Scientist: The target is a YbgC/FadM family acyl-CoA thioesterase from Sutterella.
Target sequence: MSQFTARFPVHIYWEDTDAGGIVYHSNYLKYMERARSDLMRRLAVSQAGELTNPDGQLFVAASVSIRYRRAARLDDDLTVVTRVKQLRRASIVFEQNVVNAKGELVTEGEVRVGCVNRSTLAPSAMKDELYERICRLLDEAEAPAN
Starting binder: GSKTPLEKIKEIAKKIVEERGESLTEFENKVGKLEEDKDGIIKLVVQPDALENAELMEAAFDVLDEAEAEYAKDPNKPAQFKQYDV

Structure prediction before any mutation:
């Protein structure tokens, strides 16, 4: 598997917690989504530009599997660690693990996102430029350690 | 040869769909039809009812991805159809 990982910091604020003082479990889906969106932006994919392009493409969550391992609480510093588990022409499977400041696993996730045409929502292979950028990123992660 | 990438991908998709227990015609009527845009990007034009059915949309992505992954093994494919192993 690829050694590439993307790290996305999430600080826990009051609004993230329930009456029991822990992060609402559904918020982890939001953190994971932000992490994926941040990664796509770093690959120089303009998501806003795709929304205004008649031939634009979007990624939608096709499936999500998530397991909650540990509570997180107000003022915790979490990191969403994202890696590409599978790359296909019309979908990507991400492994997304949320870790706390001690490096402990808070939440495990596997998310399949599908590429769709913006105007029709039809499943579509990614544009070549995006696909090639992802491939180059993964190839760099496979370079020898030095 | 003489077949376009879309034609070859459709042949592969037919096999994939049949392995799932349907004919290509049944899949196309229920889920959608493979098409190619002006830039050679393969897409699956879905039936309106399929857009509102998560299981049919999952099948759409599976067939599209698997057909393109199998086509990527063709030594004569255009470069745009190369696929990386992660």
């Amino acid at each position: 598997m690829s050694q590439f990982t993307a790290r996305f910091p999430v600080h826990i604020y009051w609004e993230d917690t329930d009456a029991g003082g822990i992060v609402y479990h559904s918020n982890y889906l939001k953190y994971m989504e932000r992490a994926r969106s941040d990664l796509m932006r770093r690959l120089a994919v303009s998501q806003a530009g795709e929304l205004t392009n008649p031939d634009g493409q979007l990624f939608v969550a096709a499936s999500v599997s998530i397991r909650y391992r540990r509570a997180a609480r107000l003022d915790d510093d979490l990191t969403v660690v994202t890696r590409v588990k599978q790359l296909r022409r019309a979908s990507i499977v991400f492994e997304q693990n949320v870790v706390n400041a001690k490096g402990e696993l808070v939440t495990e996730g596997e998310v399949r996102v599908g590429c769709v045409n913006r105007s029709t929502l039809a499943p579509s292979a990614m544009k070549d430029e995006l696909y090639e950028r992802i491939c180059r990123l993964l190839d760099e992660a496979e370079a020898p350690a030095n | 040869g003489s077949k376009t990438p879309l034609e070859k991908i459709k042949e592969i998709a037919k096999k994939i769909v049949e392995e799932r227990g349907e004919s290509l015609t049944e899949f196309e009527n229920k889920v959608g039809k493979l098409e190619e845009d002006k830039d050679g990007i393969i897409k699956l034009v879905v039936q309106p009812d399929a857009l509102e059915n998560a299981e049919l949309m999952e099948a759409a992505f599976d067939v599209l991805d698997e057909a393109e992954a199998e086509y990527a093994k063709d030594p004569n494919k255009p470069a745009q159809f190369k696929q990386y192993d992660v």
Structures and outcomes alike are computed: a structure prediction model judges each interface, and nothing here is a lab measurement.

Scientist: The first step is Ala69 to Ser, on the binder's helix 4. Ala69 only grazes the target's Arg88. Is the variant predicted to weaken or strengthen the binder's association with the target?

Colleague: Neither; it comes out about level, so the template stays as it was. In the model, Ser69 hydrogen-bonds to Arg88. Serine brings a polar group that alanine lacks, but one added bond at this spot apparently changes little.

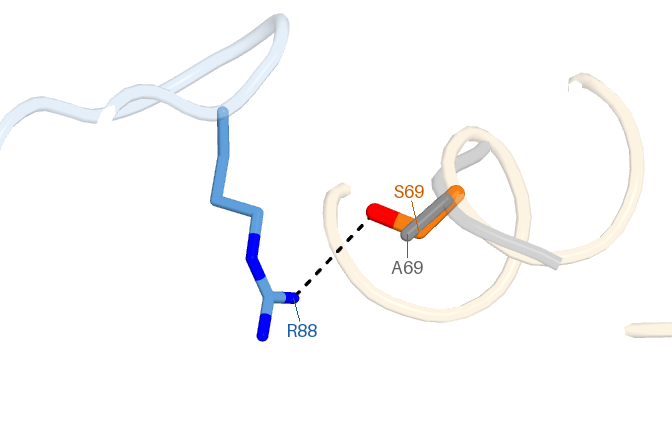
Ala69 to Ser in close-up, with the old side chain gray, the new one orange and the target's Arg88 blue. Dashes in these pictures mark polar contacts in a single prediction; the text goes by what most predictions agree on, which may be fewer bonds.

Scientist: Next, two mutations together: Glu68 to Arg on helix 4 and Gln80 to Ile in a loop. Glu68 lies against the target's Arg89, and Gln80's backbone hydrogen-bonds to that same arginine. Quick sanity check on the prediction: gain, loss or wash?

Colleague: A predicted loss, and a large one. The template is kept. The model finds no placement it trusts, so there are no new contacts to read. Arg68 would put positive charge beside the positive Arg89, which probably hurts, but the pair can't be separated here.

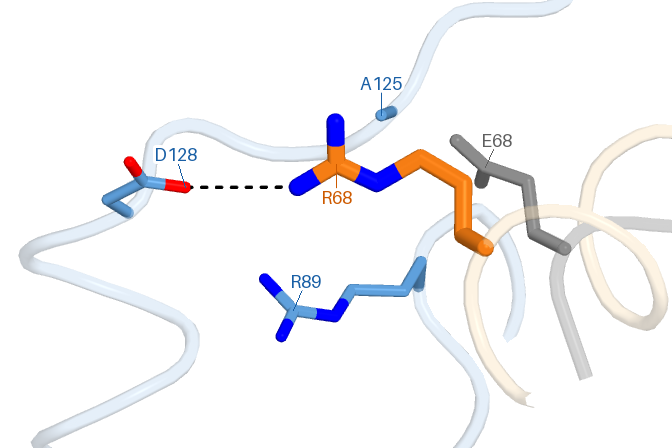
Glu68 to Arg in close-up, with the target's Arg89, Ala125 and Asp128.

Scientist: Now Lys38 to Asn with Tyr84 to Ile, both in loops. Lys38 forms a salt bridge with the target's Asp55. Tyr84 hydrogen-bonds to Tyr131 through its backbone, rests against Cys135 and Asp139, and also hydrogen-bonds to Asp139. Would you kindly let me know whether this variant is predicted to improve on the template?

Colleague: No, it is predicted to be a big step backward, and the template is unchanged. Again the binder has no reliable position on the target. Asparagine has no charge to offer Asp55, and isoleucine can't hydrogen-bond to Asp139 through its side chain. Either loss could matter; the step doesn't say which.

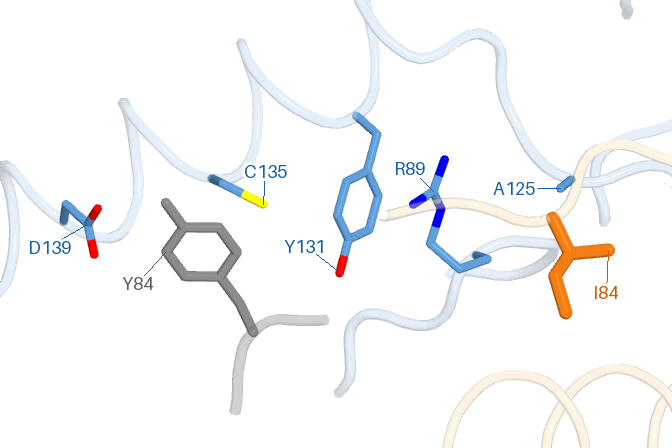
Tyr84 to Ile, laid onto the earlier design's pose, with the target's Arg89, Ala125, Tyr131, Cys135 and Asp139.

Scientist: Then Leu24 to Phe on helix 2 and Lys43 to Gln on strand 2. Leu24 has no steady contact with the target, while Lys43 sits against Ser124. Which direction does the predicted affinity move?

Colleague: Upward, plainly. Both mutations go into the template. Gln43 still sits against Ser124 and now hydrogen-bonds to it, while Phe24 touches nothing steadily. Nearby, the binder's Ile41 reaches the target's Lys127, though Leu51 loses Leu121. A neutral, polar glutamine suits a serine, which may be part of the gain, but Phe24's share is unknown.

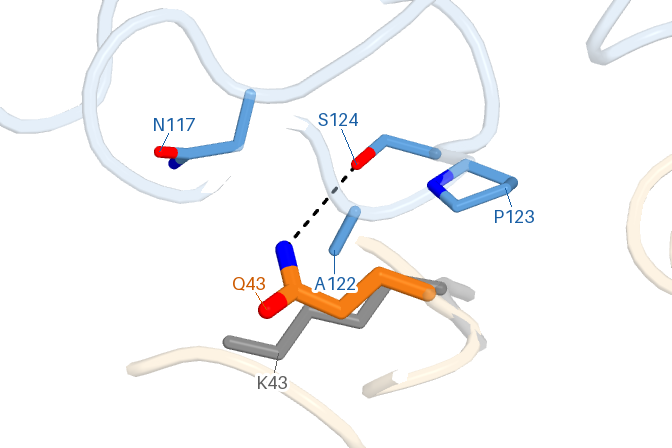
Lys43 to Gln in close-up, with the target's Asn117, Ala122, Pro123 and Ser124.

Scientist: On that new template, Lys38 to Tyr comes with Asp65 to Tyr. Lys38 still pairs with Asp55. Asp65, on helix 4, lies against the target's Arg88 and Ala90, hydrogen-bonds to Ala90's backbone and to Ser91, and forms a salt bridge with Arg112. Are these predicted to be harmful or helpful?

Colleague: Harmful, apparently, and severely so. The template stands. The model can't place this variant with confidence. Tyrosine carries no charge, so both salt bridges lose their binder partner at once, a likely reason for the collapse.

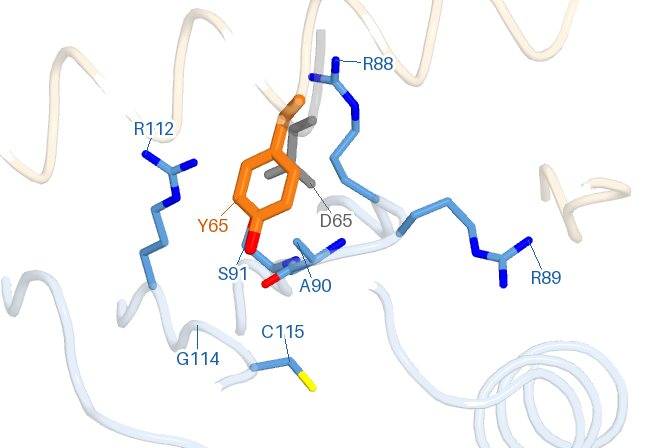
Asp65 to Tyr, laid onto the earlier design's pose, with the target's Arg88, Arg89, Ala90, Ser91, Arg112, Gly114 and Cys115.

Scientist: Glu66 to Ser is alone in the next step. Glu66, also on helix 4, has only slight contact with the target's Arg88. Does the variant weaken or strengthen the predicted association?

Colleague: It does neither, so the template carries on. Ser66 hydrogen-bonds to Arg88, but the binder's Asp62 and Asp65 no longer show their salt bridges with Arg112. Those changes may offset one another.

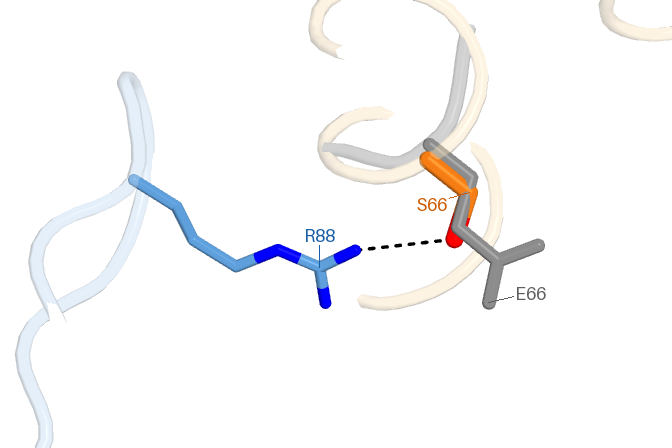
Glu66 to Ser in close-up, with the target's Arg88.

Scientist: Val45 to Met on strand 2 now pairs with Asp62 to His on helix 4. Val45 just brushes the target's Ala122, and Asp62 forms a salt bridge with Arg112. By prediction: gain, loss or wash?

Colleague: A wash; no change to the template. The longer Met45 reaches Thr120, while His62 finds no steady partner. Asp65 also loses its salt bridge with Arg112, yet the binder's Glu66 picks up one with Arg88. Perhaps the new contacts make up for the lost ones, though the model doesn't prove it.

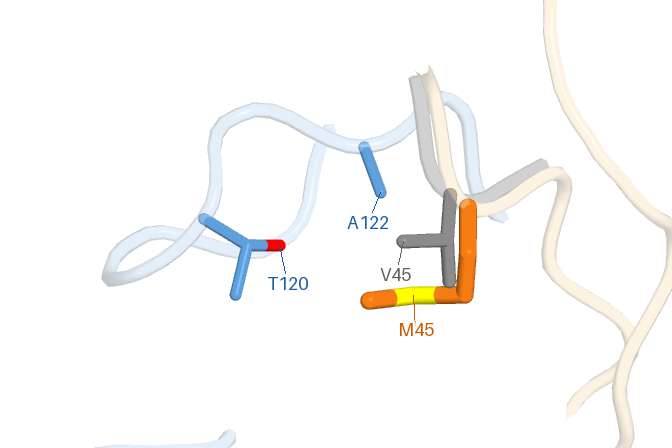
Val45 to Met in close-up, with the target's Thr120 and Ala122.

Scientist: Leu64 to Glu on helix 4, together with Lys82 to Leu in a loop. Leu64 nestles against the target's Ala90, Pro123 and Ser124, and Lys82's backbone hydrogen-bonds to Arg89. Is this predicted to be an improvement on the template?

Colleague: No, a step backward, and a steep one by prediction. The template remains. No dependable pose comes out. Glu64 would set a charge against the largely nonpolar Ala90 and Pro123, a plausible cause, but Leu82 may be to blame as well.

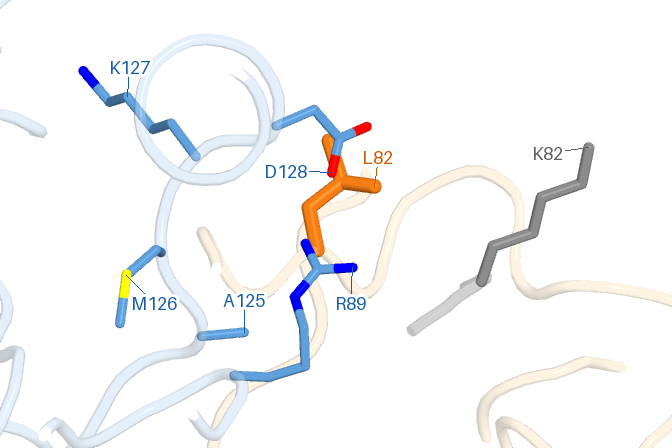
Lys82 to Leu, laid onto the earlier design's pose, with the target's Arg89, Ala125, Met126, Lys127 and Asp128.

Scientist: Lys38 to Arg with Ala60 to Leu. Lys38 holds its salt bridge with Asp55, and Ala60, on helix 4, lightly touches the target's Pro123. Which way does the predicted affinity go?

Colleague: Sharply downward, so neither mutation is kept. The model is again unsure where the binder sits. Arginine preserves the positive charge, so the extra bulk of Leu60 near Pro123 is a reasonable suspect, no more than that.

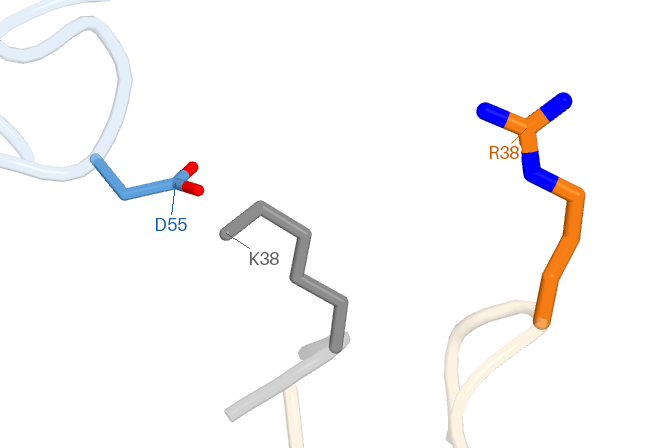
Lys38 to Arg, laid onto the earlier design's pose, with the target's Asp55.

Scientist: Phe61 to Ile and Asp65 to Ala, both on helix 4. Phe61 rests on the target's Gly114, Cys115, Val116 and Pro123. Asp65 has the same bonds to Ala90, Ser91 and Arg112 as before. Predicted harmful or helpful?

Colleague: Harmful, apparently, by a wide margin, and the template is untouched. There is no trustworthy pose to inspect. Isoleucine is smaller and lacks the aromatic ring, while alanine can neither pair with Arg112 nor hydrogen-bond through its side chain. The two effects can't be told apart.

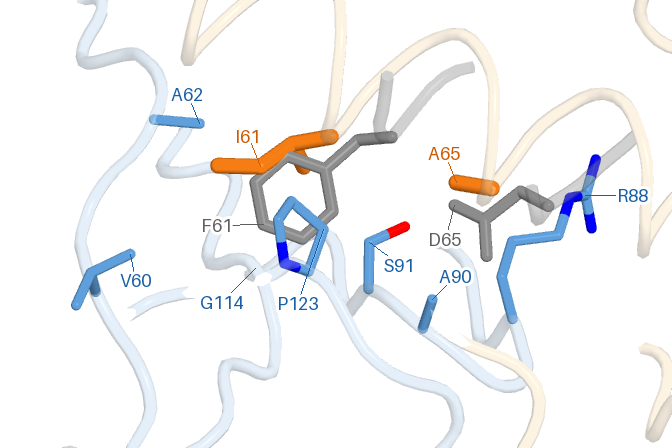
Phe61 to Ile and Asp65 to Ala in close-up, with the target's Val60, Ala62, Arg88, Ala90, Ser91, Gly114 and Pro123.

Scientist: Here Lys82 to Leu returns by itself. Lys82's link to the target is its backbone hydrogen bond to Arg89. Does the variant weaken or strengthen the predicted association?

Colleague: It weakens it greatly, and the template stays put. Leu82 has no steady contact. The binder's Phe61 also loses Cys115, and Tyr84 loses its backbone bond to Tyr131. So this mutation is damaging without any partner. The contacts don't explain why a side-chain swap should cost a backbone bond.

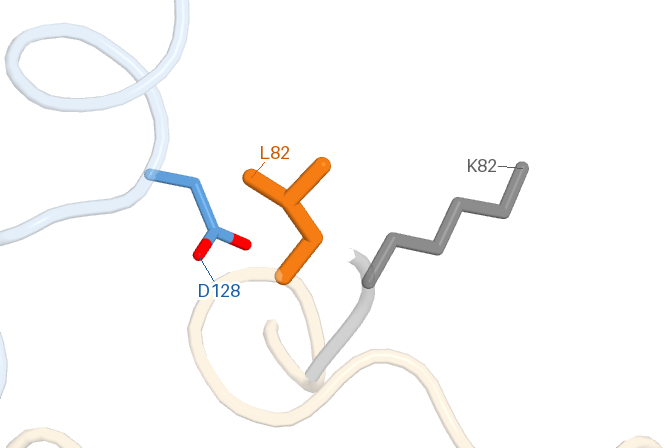
Lys82 to Leu, with the old binder laid onto the new pose, and the target's Asp128.

Scientist: Glu52 to Lys on helix 3, plus Tyr84 to Lys. Glu52 has no steady contact. In the current template, Tyr84 keeps its backbone hydrogen bond to the target's Tyr131 and rests against Cys135. Gain, loss or wash, as predicted?

Colleague: A clear predicted gain, and both mutations join the template. Lys84 keeps the backbone bond and the Cys135 contact, reaches Leu138, and forms a salt bridge with Asp139. Lysine's positive charge suits that acidic residue, probably a help. Lys52 still touches nothing steadily, though its contribution isn't isolated.

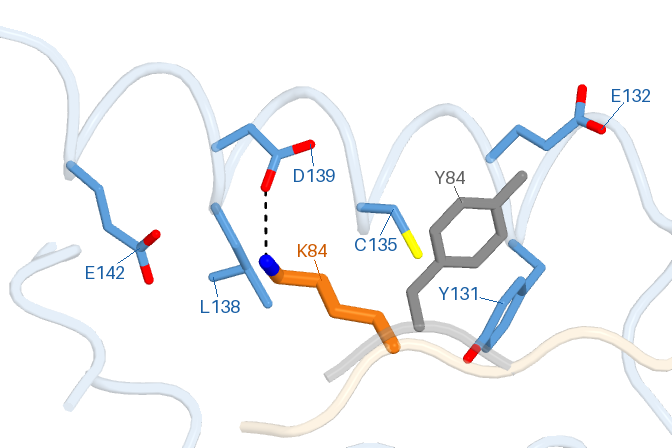
Tyr84 to Lys in close-up, with the target's Tyr131, Glu132, Cys135, Leu138, Asp139 and Glu142.

Scientist: Ser23 to Asp, in a loop with no steady target contact. Would you let me know whether it is predicted to improve on the updated template?

Colleague: No, it is roughly equal, and the template keeps Ser23. Asp23 makes no steady contact either, which fits the flat result.

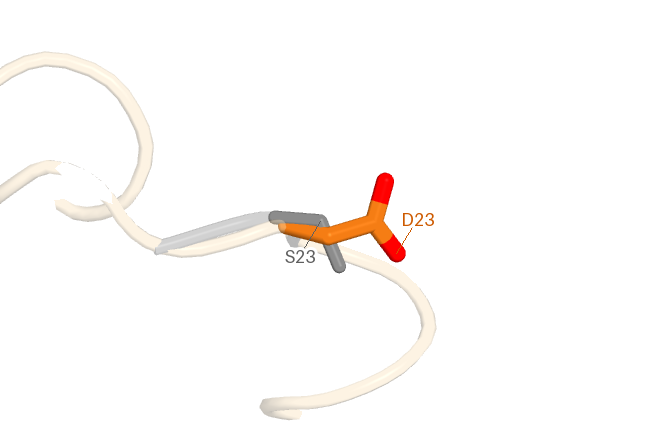
Ser23 to Asp in close-up, with no target residue near enough to be drawn.

Scientist: Leu51 to Pro on helix 3 and Lys84 to Ile. Leu51 leans on the target's Leu121. Lys84 has its salt bridge with Asp139, its contacts with Cys135 and Leu138, and its backbone bond to Tyr131. Which direction does the predicted affinity take?

Colleague: Far downward; the template holds. Pro51 loses Leu121. Ile84 keeps the backbone bond and touches Tyr131 and Cys135, but has no charge for Asp139. The binder's Glu58 gains a salt bridge with Arg112, evidently not enough to compensate. Proline often disrupts helices, so either mutation could be responsible.

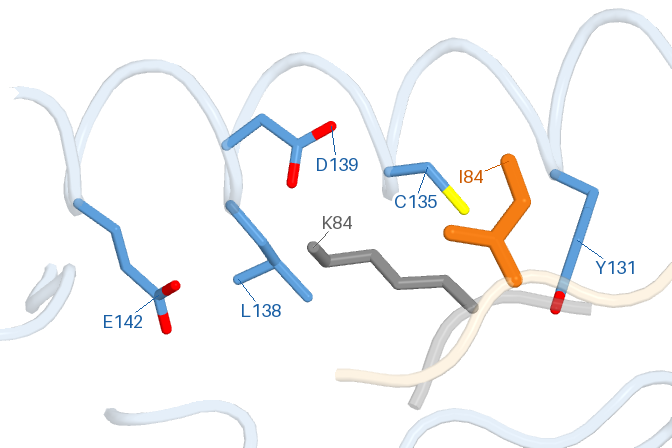
Lys84 to Ile in close-up, with the target's Tyr131, Cys135, Leu138, Asp139 and Glu142.

Scientist: Glu68 to Met, alone. Glu68 lies along the target's Arg89. Predicted harmful or helpful?

Colleague: Helpful, apparently, and clearly so. Met68 enters the template. It still covers Arg89 and now reaches Ala125 too. A long, nonpolar side chain suits that alanine, a likely source of the gain. Some neighbors shift: Phe61 loses Ala90, for instance.

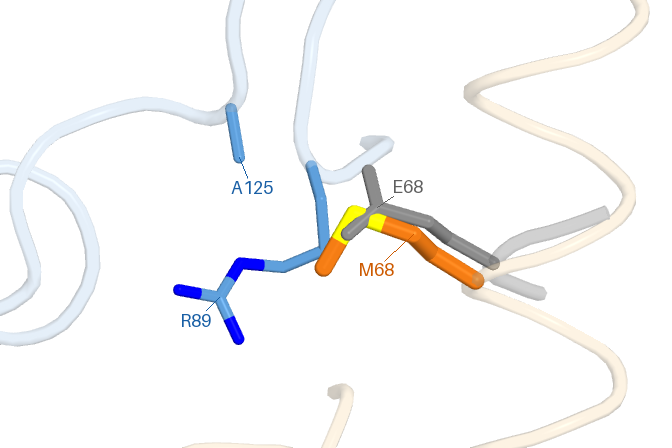
Glu68 to Met in close-up, with the target's Arg89 and Ala125.

Scientist: Asp65 to Thr with Gln80 to Ala. Asp65 still bonds to Ala90's backbone, Ser91 and Arg112, and Gln80's backbone bonds to Arg89. Does the pair weaken or strengthen the predicted association?

Colleague: It weakens it drastically, so the template is retained. Thr65 touches only Arg88, with its bonds to the other three gone. Ala80 keeps the backbone bond to Arg89. That points toward the lost negative charge at 65, without proving it.

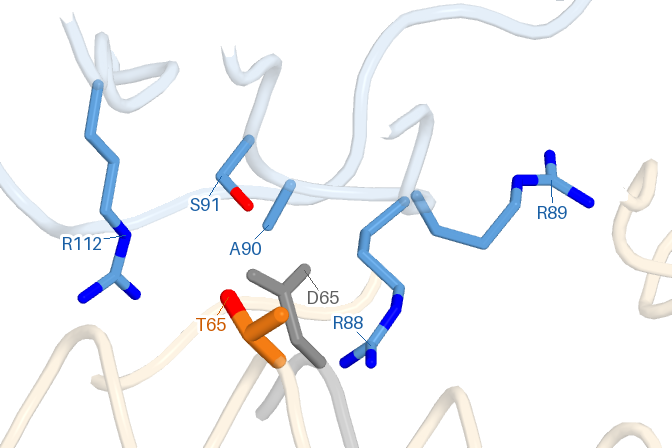
Asp65 to Thr in close-up, with the target's Arg88, Arg89, Ala90, Ser91 and Arg112.

Scientist: Lys38 to Arg again, now with Leu51 to Met. Lys38 pairs with Asp55, and Leu51 sits on the target's Leu121. Predicted gain, loss or wash?

Colleague: A wash, leaving the template alone. Arg38 barely meets Asp55, while Met51 still covers Leu121. Both swaps keep the general character of the side chain, which may be why they are tolerated. It also deepens the suspicion about Leu60 in the earlier pair, although the template has changed since.

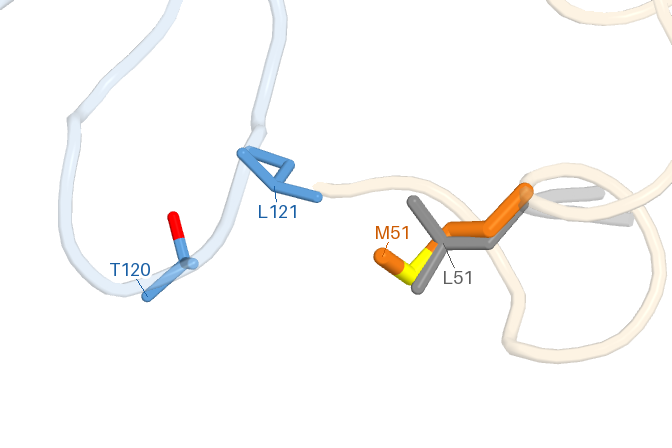
Leu51 to Met in close-up, with the target's Thr120 and Leu121.

Scientist: Leu44 to Thr on strand 2 and Glu66 to Phe on helix 4. Leu44 and the target's Pro123 share a backbone-to-backbone hydrogen bond, and Glu66 scarcely meets Arg88. Is an improvement predicted?

Colleague: No, roughly equal, so neither is adopted. Thr44 keeps the backbone bond and touches Pro123 as well, and Phe66 lies against Arg88. The added contacts bring no predicted benefit, and the model doesn't show why.

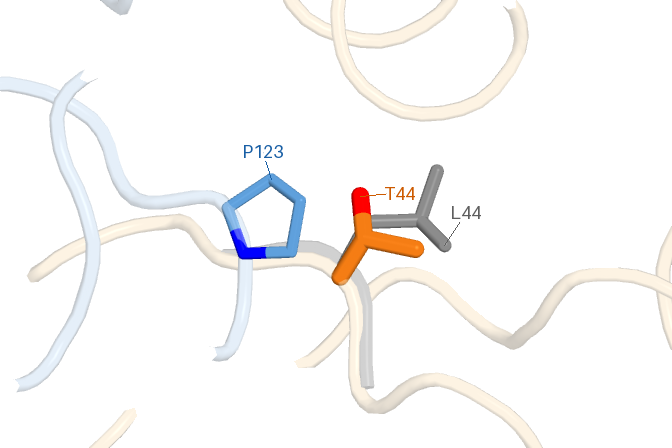
Leu44 to Thr in close-up, with the target's Pro123.

Scientist: Which design is the overall best, then?

Colleague: The template carrying Phe24, Gln43, Lys52, Met68 and Lys84. It is predicted to be far better than the starting binder, with a confidently modelled interface.
Best design: GSKTPLEKIKEIAKKIVEERGESFTEFENKVGKLEEDKDGIIQLVVQPDALKNAELMEAAFDVLDEAMAEYAKDPNKPAQFKQKDV

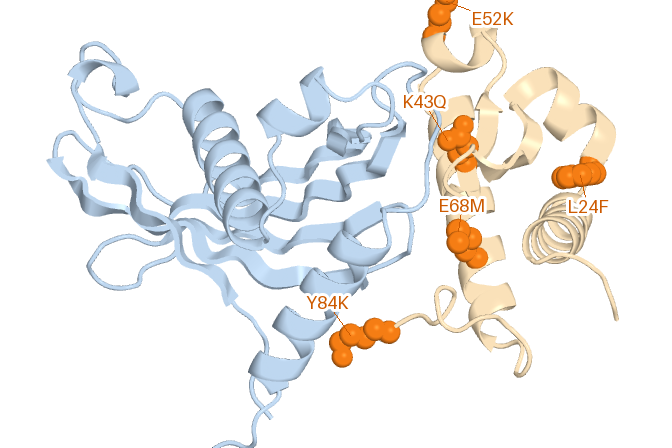
The whole final complex, target pale blue and binder pale orange, with side chains that differ from the start as orange spheres.

Scientist: What does this target want from a binder?

Colleague: The predictions favor charge matched to charge around a nonpolar core. Asp65 looks central: Tyr, Ala and Thr there all came with large losses, though always beside another mutation. Keep an acid facing Arg112. Asp62 seems more forgiving, since His62 was tolerated alongside Met45.

Position 38 favors a positive residue near Asp55; Asn and Tyr both appeared in failing pairs. Position 84 favors Lys near Asp139, while Ile failed there twice, each time in company. Keep Lys82, because Leu82 alone was costly.

For the core, keep Phe61 and Leu64 against the surface around Pro123; Ile61 and Glu64 sat in failing pairs. Position 68 favors Met over Glu, the best-isolated gain, and Arg beside Arg89 looks unwise. Gln43 suits Ser124, with Phe24's part unresolved. At 51, Leu or Met seems fine, but Pro is a risk.

Positions 44, 45, 66 and 69 accepted the changes tried without predicted benefit, so a new contact there isn't enough by itself. Above all, avoid removing a matched charge, placing like charges together, or putting a charge into the nonpolar core.